Engineer: What surface does the binder cover on this target, a DUF1871 domain-containing protein from Gemmatimonadaceae?
Target sequence: MSDDDAHLIAAVSEVLFARWDPIGAKAMDPAWPRDEYEGYAASVLALVRANASDDVVAELLARIEDHWMGLTPSPLAGRIEVAAQLRAVVRQSRERHG
Starting binder: DREIREAVRELARQVDYFVRLLRRHRPGDDLAEVQVANREFFRLFLRYREEYGGNPEFRRVLRYGLRRHFRAFRRFLRRERRSRQ

Predicted complex (target, then binder):
């Protein structure tokens, strides 16, 4: 994995923990590992790199919540906001690289 | 007390099952079984968090179990990515 890919995975992981956190890990324990959702980060990054709309990224988040975690999907508006943050963090890394 | 000890053992068994499942999984295999096991782990985790999460000792068990689960899952996904090169 390139250093740029590792950096992007870490950035996506941080947004997923800070902004998404569907199991409520942040509230449970301040020492909770911030890379909790890293396992999902590559799929998210692939969509964002492909310029998927925020709606498409939000749908992926709902599928993870449902199919991988067994949760009722979180509200769409919240997932759209998370998707926008993911787009922003990847864009910031691209501008740095470019 | 006794109920909590049983919950600890059940959580540990579920994590052990998940880890063994991931170890035997080969690239190209269907992911459905892994998804089912992942959902079952989170169902159990959230149930016990609701029932026993007020107990500080049990919260440590929850954290440790989720960390074991996460490490196994991350290792599995790294393997999946490498096998597609």
């Amino acid at each position: 994995m390139s250093d740029d890919d590792a950096h992007l995975i870490a950035a996506v992981s941080e947004v997923l923990f800070a902004r998404w956190d569907p199991i409520g890990a942040k509230a449970m324990d301040p020492a909770w590992p911030r890379d909790e959702y890293e396992g999902y980060a590559a799929s998210v990054l692939a969509l964002v790199r492909a310029n998927a709309s925020d709606d498409v990224v939000a749908e992926l988040l709902a599928r993870i919540e449902d199919h991988w975690m067994g949760l009722t999907p979180s509200p769409l508006a919240g997932r759209i906001e998370v998707a926008a943050q993911l787009r922003a963090v990847v864009r910031q890394s691209r501008e740095r690289h470019g | 007390d006794r109920e909590i000890r049983e919950a600890v053992r059940e959580l540990a068994r579920q994590v052990d099952y998940f880890v063994r499942l991931l170890r035997r999984h080969r690239p190209g295999d269907d992911l459905a079984e892994v998804q089912v096991a992942n959902r079952e782990f989170f169902r159990l985790f959230l149930r016990y968090r609701e029932e026993y999460g007020g107990n500080p000792e049990f919260r440590r068990v929850l954290r440790y179990g989720l960390r074991r689960h996460f490490r196994a899952f991350r290792r599995f996904l790294r393997r999946e990515r490498r096998s597609r090169q």

Analyst: The binder's second and third helices lie across the target's I23, M28, W32, W68 and M69, and an acidic stretch containing D35, E36 and E38. These structures, and every rise or fall in binding, are computed predictions that no measurement has confirmed.

Engineer: What does F42W do in the binder's second helix?

Analyst: Computed binding goes down sharply. The phenylalanine rests against the target's I23 and M69, whereas the tryptophan mutant cannot be placed reliably. The larger ring may not fit between them. The starting design remains the running best.

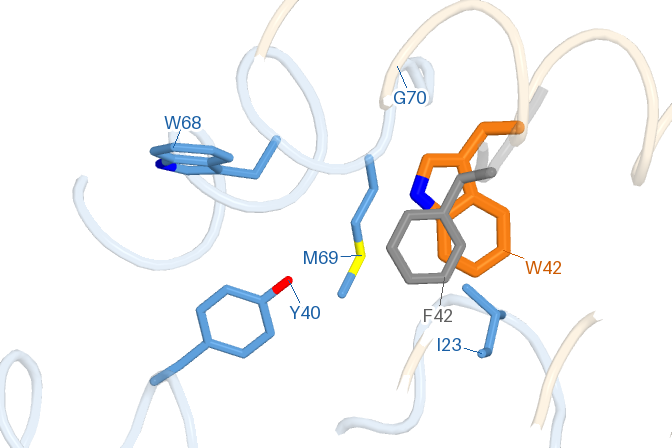
F42W near the target's I23, W68 and M69, with the old side chain gray, the new one orange and target residues blue. Only one of the repeated predictions is pictured each time, with dashes for its possible hydrogen bonds; a bond that most other predictions lack is treated as absent in the text.

Engineer: And R78M, in the third helix?

Analyst: Computed binding holds about level, and the edit is left behind. Arginine only grazes the target's E38, and methionine only grazes its M1, so probably little is lost or gained.

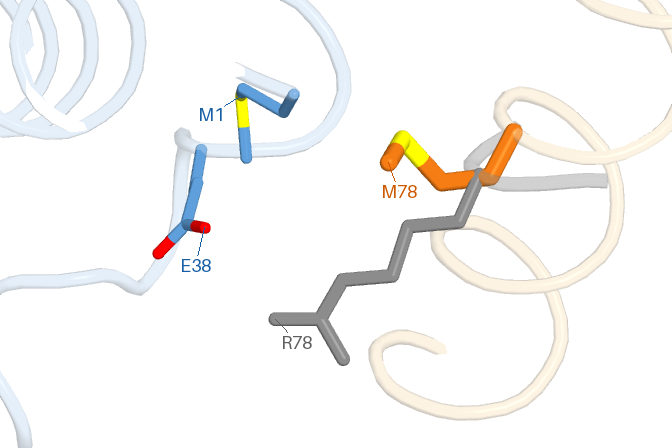
R78M with the target's M1 and E38.

Engineer: How does F45I fare in the second helix?

Analyst: It brings computed binding down and is dropped. The ring reaches the target's M28, but isoleucine keeps no stable contact. Being nonpolar seems insufficient without the reach.

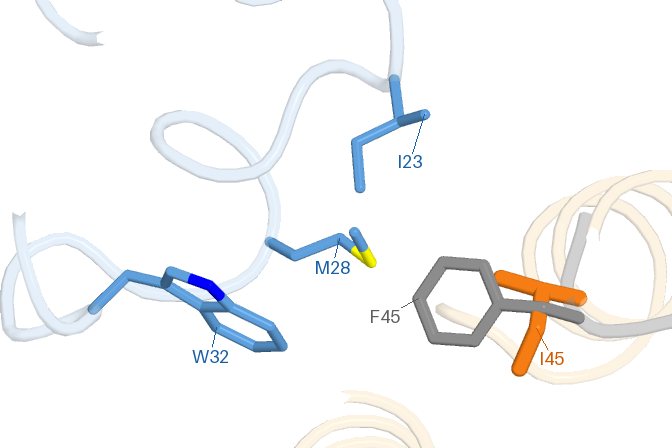
F45I with the target's I23, M28 and W32.

Engineer: What about N38I, on the same helix?

Analyst: Computed binding goes down steeply, so asparagine stays. It lies against the target's W68 and hydrogen-bonds to that residue's backbone. Isoleucine cannot make this bond, which may explain why the mutant has no dependable position on the target.

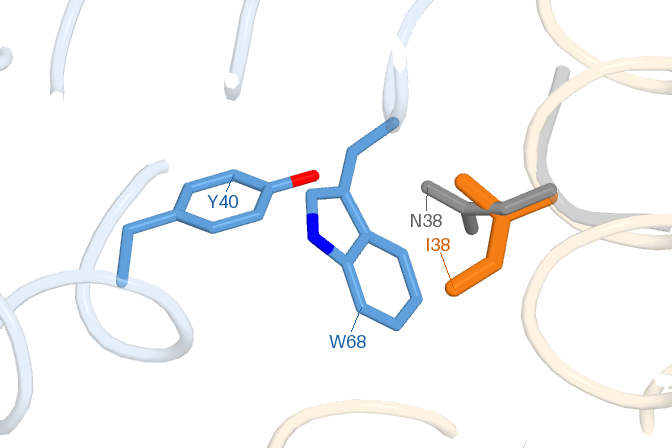
N38I beside the target's Y40 and W68.

Engineer: What happens with L62F in the third helix?

Analyst: Down goes computed binding, and the edit is discarded. Leucine brushes the target's W32, while phenylalanine finds no lasting partner. The binder's F45 and L46 gain contacts with the target's I23 and L71, but its L66 and F70 lose the target's E36 and E38. The added bulk may shift how the helices sit.

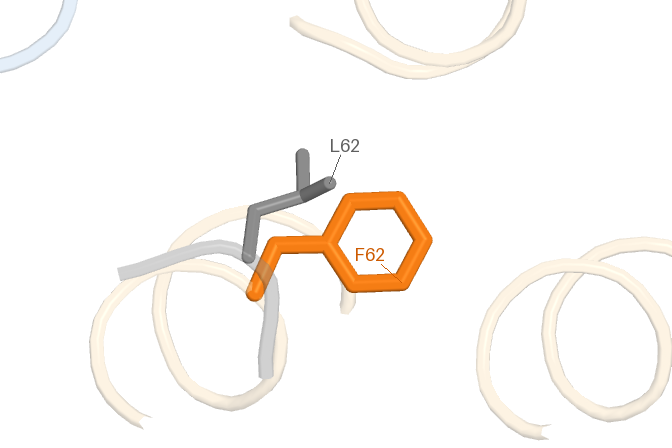
L62F, with no target residue close enough to be drawn.

Engineer: And R49T, in the second helix?

Analyst: This mutant sends computed binding far down and is set aside. Arginine hydrogen-bonds to the backbone of the target's I23 and leans on its M28. With threonine, no trustworthy arrangement emerges, perhaps because it is too short to span that gap.

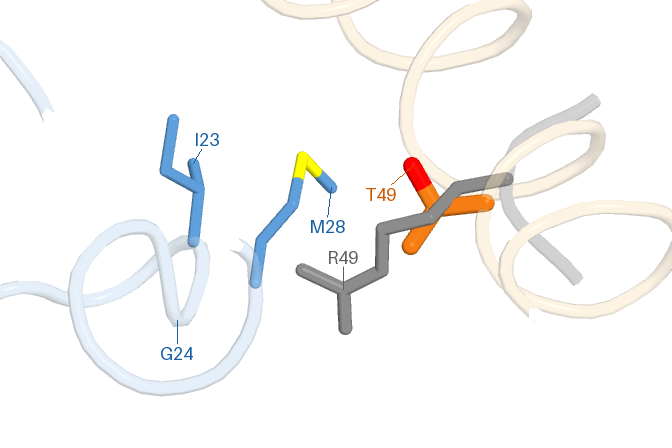
R49T with the target's I23, G24 and M28.

Engineer: What comes of R59F in the third helix?

Analyst: Computed binding goes up, making this mutant the running best. Arginine hardly meets the target's M28, whereas phenylalanine settles against it, a plausible match for methionine's nonpolar side chain. The binder's F45 and F70 also gain the target's I23. Some contacts go, including the salt bridge from the binder's R63 to the target's D29, so the gain may reflect a wider rearrangement.

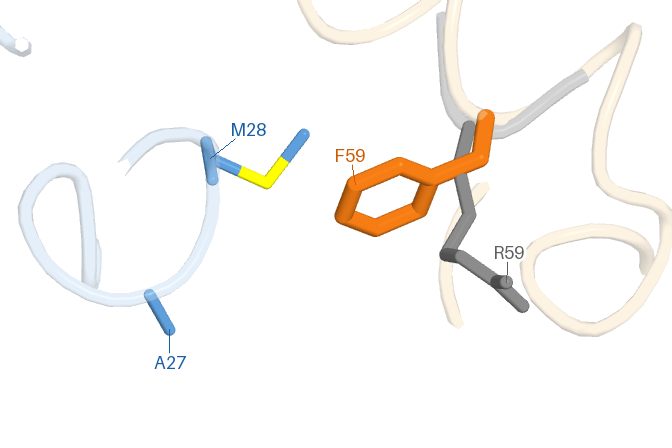
R59F near the target's A27 and M28, with the old binder laid onto the new pose.

Engineer: With F59 in place, what does R74A do in that helix?

Analyst: Computed binding goes down, so arginine is retained. It forms salt bridges with the target's D35 and E38, while alanine merely skims the target's G39. Losing that charge pairing is the likely cost, despite a new bridge from the binder's R39 to the target's D66.

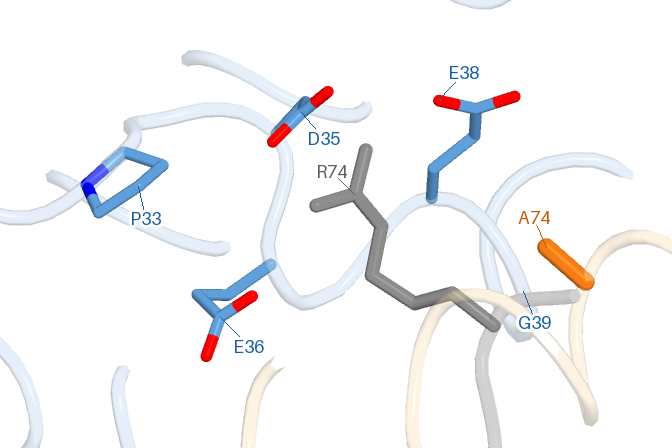
R74A with the target's D35, E36, E38 and G39.

Engineer: And F70A, one turn earlier?

Analyst: There is little change in computed binding, and the running best stands. The ring touches the target's I23, W32, E36 and Y37, while alanine only brushes E36. Shifts elsewhere may compensate: the binder's R49 regains the target's M28, and its R63 bridges to the target's D29 again. A well-connected side chain can still be dispensable.

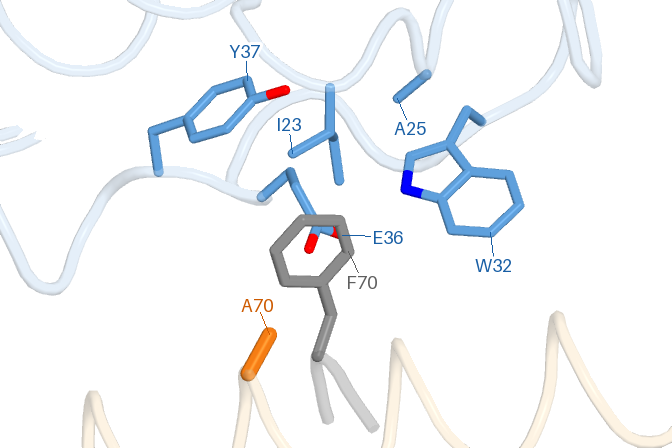
F70A with the target's I23, W32, E36 and Y37.

Engineer: What about R63K, also in the third helix?

Analyst: Computed binding stays about the same, so the edit is not adopted. Both side chains lie against the target's M28 and W32. Lysine trades arginine's hydrogen bond to the M28 backbone for a salt bridge with the target's D29, apparently an even exchange.

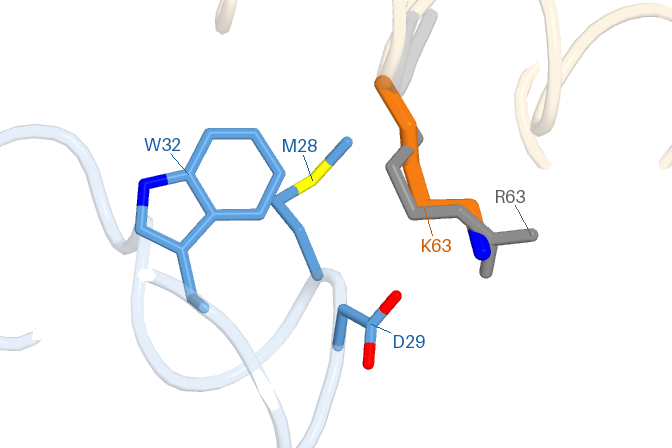
R63K with the target's M28, D29 and W32.

Engineer: How does Q35A fare in the second helix?

Analyst: It takes computed binding up and joins R59F in the running best. Glutamine contacts the target's W68, while alanine contacts both H67 and W68. A small, helix-favoring side chain may let the binder nestle closer here, although its N38 loses its packing against that tryptophan.

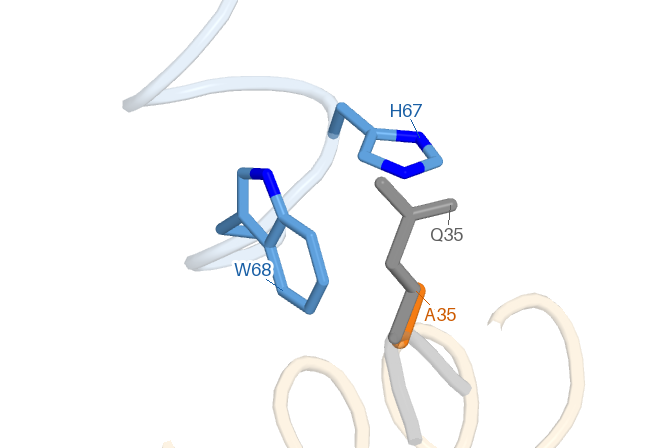
Q35A beside the target's H67 and W68.

Engineer: What does R74A do on this background?

Analyst: Computed binding goes down again, and the edit is rejected. Arginine's salt bridges to the target's D35 and E38 disappear, along with a hydrogen bond to the D35 backbone, leaving alanine faintly touching the target's G39. The repeat supports a role for positive charge here.

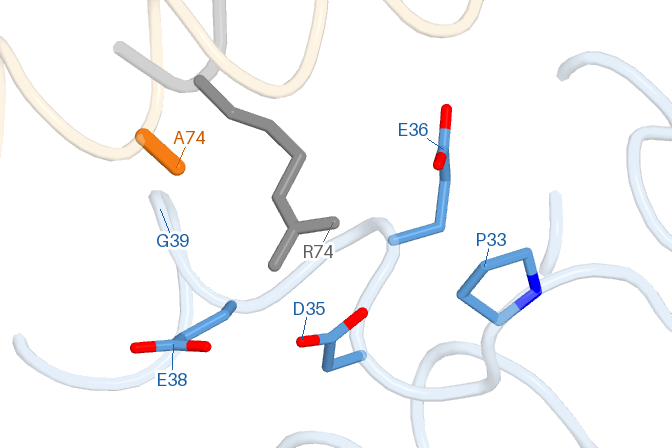
R74A with the target's P33, D35, E36 and E38.

Engineer: And F73Y, next door?

Analyst: Computed binding goes down by a wide margin, so phenylalanine stays. Tyrosine keeps the contact with the target's W68 and adds its Y40, while the binder's A35, R39 and F45 each lose a contact. That hardly explains so large a fall. One possibility is that the hydroxyl is buried without a partner.

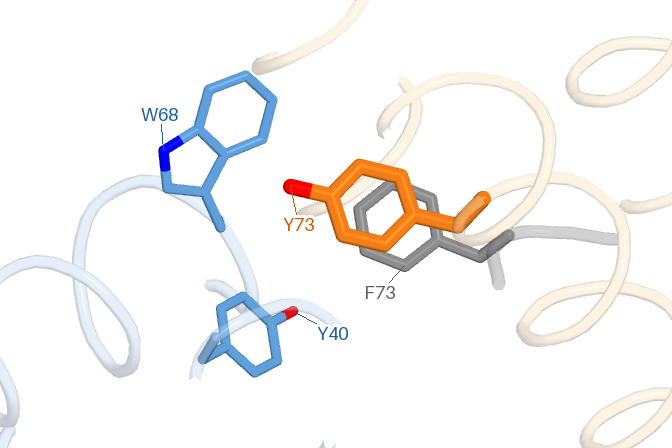
F73Y beside the target's Y40 and W68.

Engineer: What happens with L77M, further along the third helix?

Analyst: Computed binding goes up, and the running best now carries this edit too. Both side chains rest on the target's G39, so the local contact does not explain the gain. Elsewhere, the binder's V34 and N38 gain the target's W68, and N38 hydrogen-bonds to the target's Y40, while the binder's F70 loses contacts. Flexible methionine may allow a better seating.

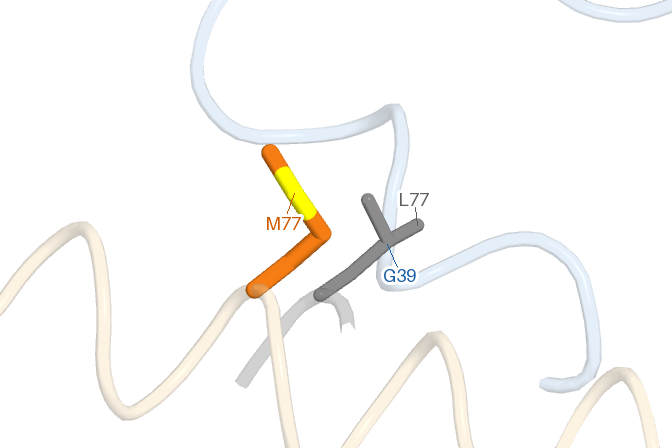
L77M beside the target's G39.

Engineer: From there, what does F73I do?

Analyst: The mutant moves computed binding down and is not kept. Phenylalanine now contacts the target's G39, Y40 and W68, whereas isoleucine only skims the two rings. The binder's N38 also loses its bond to Y40. A side chain that branches next to the backbone may fill this space poorly.

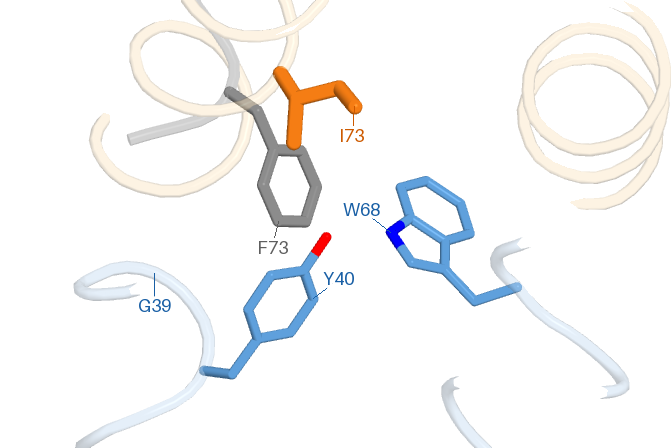
F73I with the target's G39, Y40 and W68.

Engineer: And F73L?

Analyst: Computed binding is essentially unchanged, and the running best keeps phenylalanine. Leucine gives up the target's G39 and Y40 but holds its W68, and the binder's R43 gains a backbone hydrogen bond to the target's G70. Taken together, the variants suggest this position needs to reach W68 without bringing a polar group.

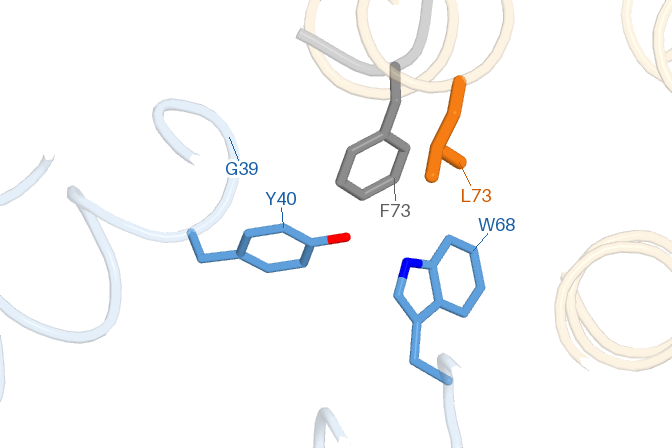
F73L with the target's G39, Y40 and W68.

Engineer: What about L31P, in the loop before the second helix?

Analyst: With proline, computed binding goes down, so leucine remains. It lies against the target's W68, which proline scarcely reaches, and the binder's V34 loses that tryptophan as well. Proline's short, rigid ring may both remove packing and reshape the loop.

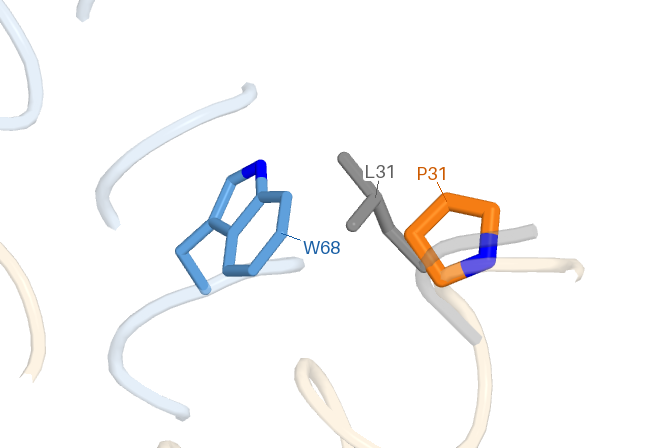
L31P beside the target's W68.

Engineer: Which design comes out best overall?

Analyst: The one carrying Q35A, R59F and L77M. Its computed binding is far above the start's, and its interface is predicted with confidence.
Final binder: DREIREAVRELARQVDYFVRLLRRHRPGDDLAEVAVANREFFRLFLRYREEYGGNPEFFRVLRYGLRRHFRAFRRFMRRERRSRQ

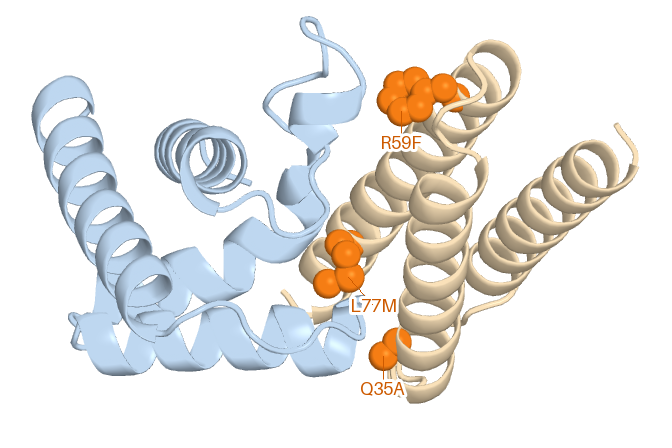
The whole final complex, with the target pale blue, the binder pale orange and side chains that differ from the start as orange spheres.

Engineer: So what does this target want from a binder?

Analyst: The predictions favor nonpolar cover for two patches. Around the target's W68, that means the binder's L31, V34, a small A35, and phenylalanine or leucine at 73. Across the target's I23, M28 and M69, it means phenylalanines at binder positions 42, 45 and 59. They also favor the binder's N38 and R49 for hydrogen bonds to the target's backbone, its R74 facing the acidic stretch, and its M77 over the target's G39.

Binder position 63 tolerates lysine, 70 alanine and 78 methionine, at least where tested. The predictions argue against extra bulk at binder positions 42 and 62, tyrosine or isoleucine at 73, isoleucine at 45, proline at 31, and stripping the hydrogen-bonding or charged groups from N38, R49 and R74.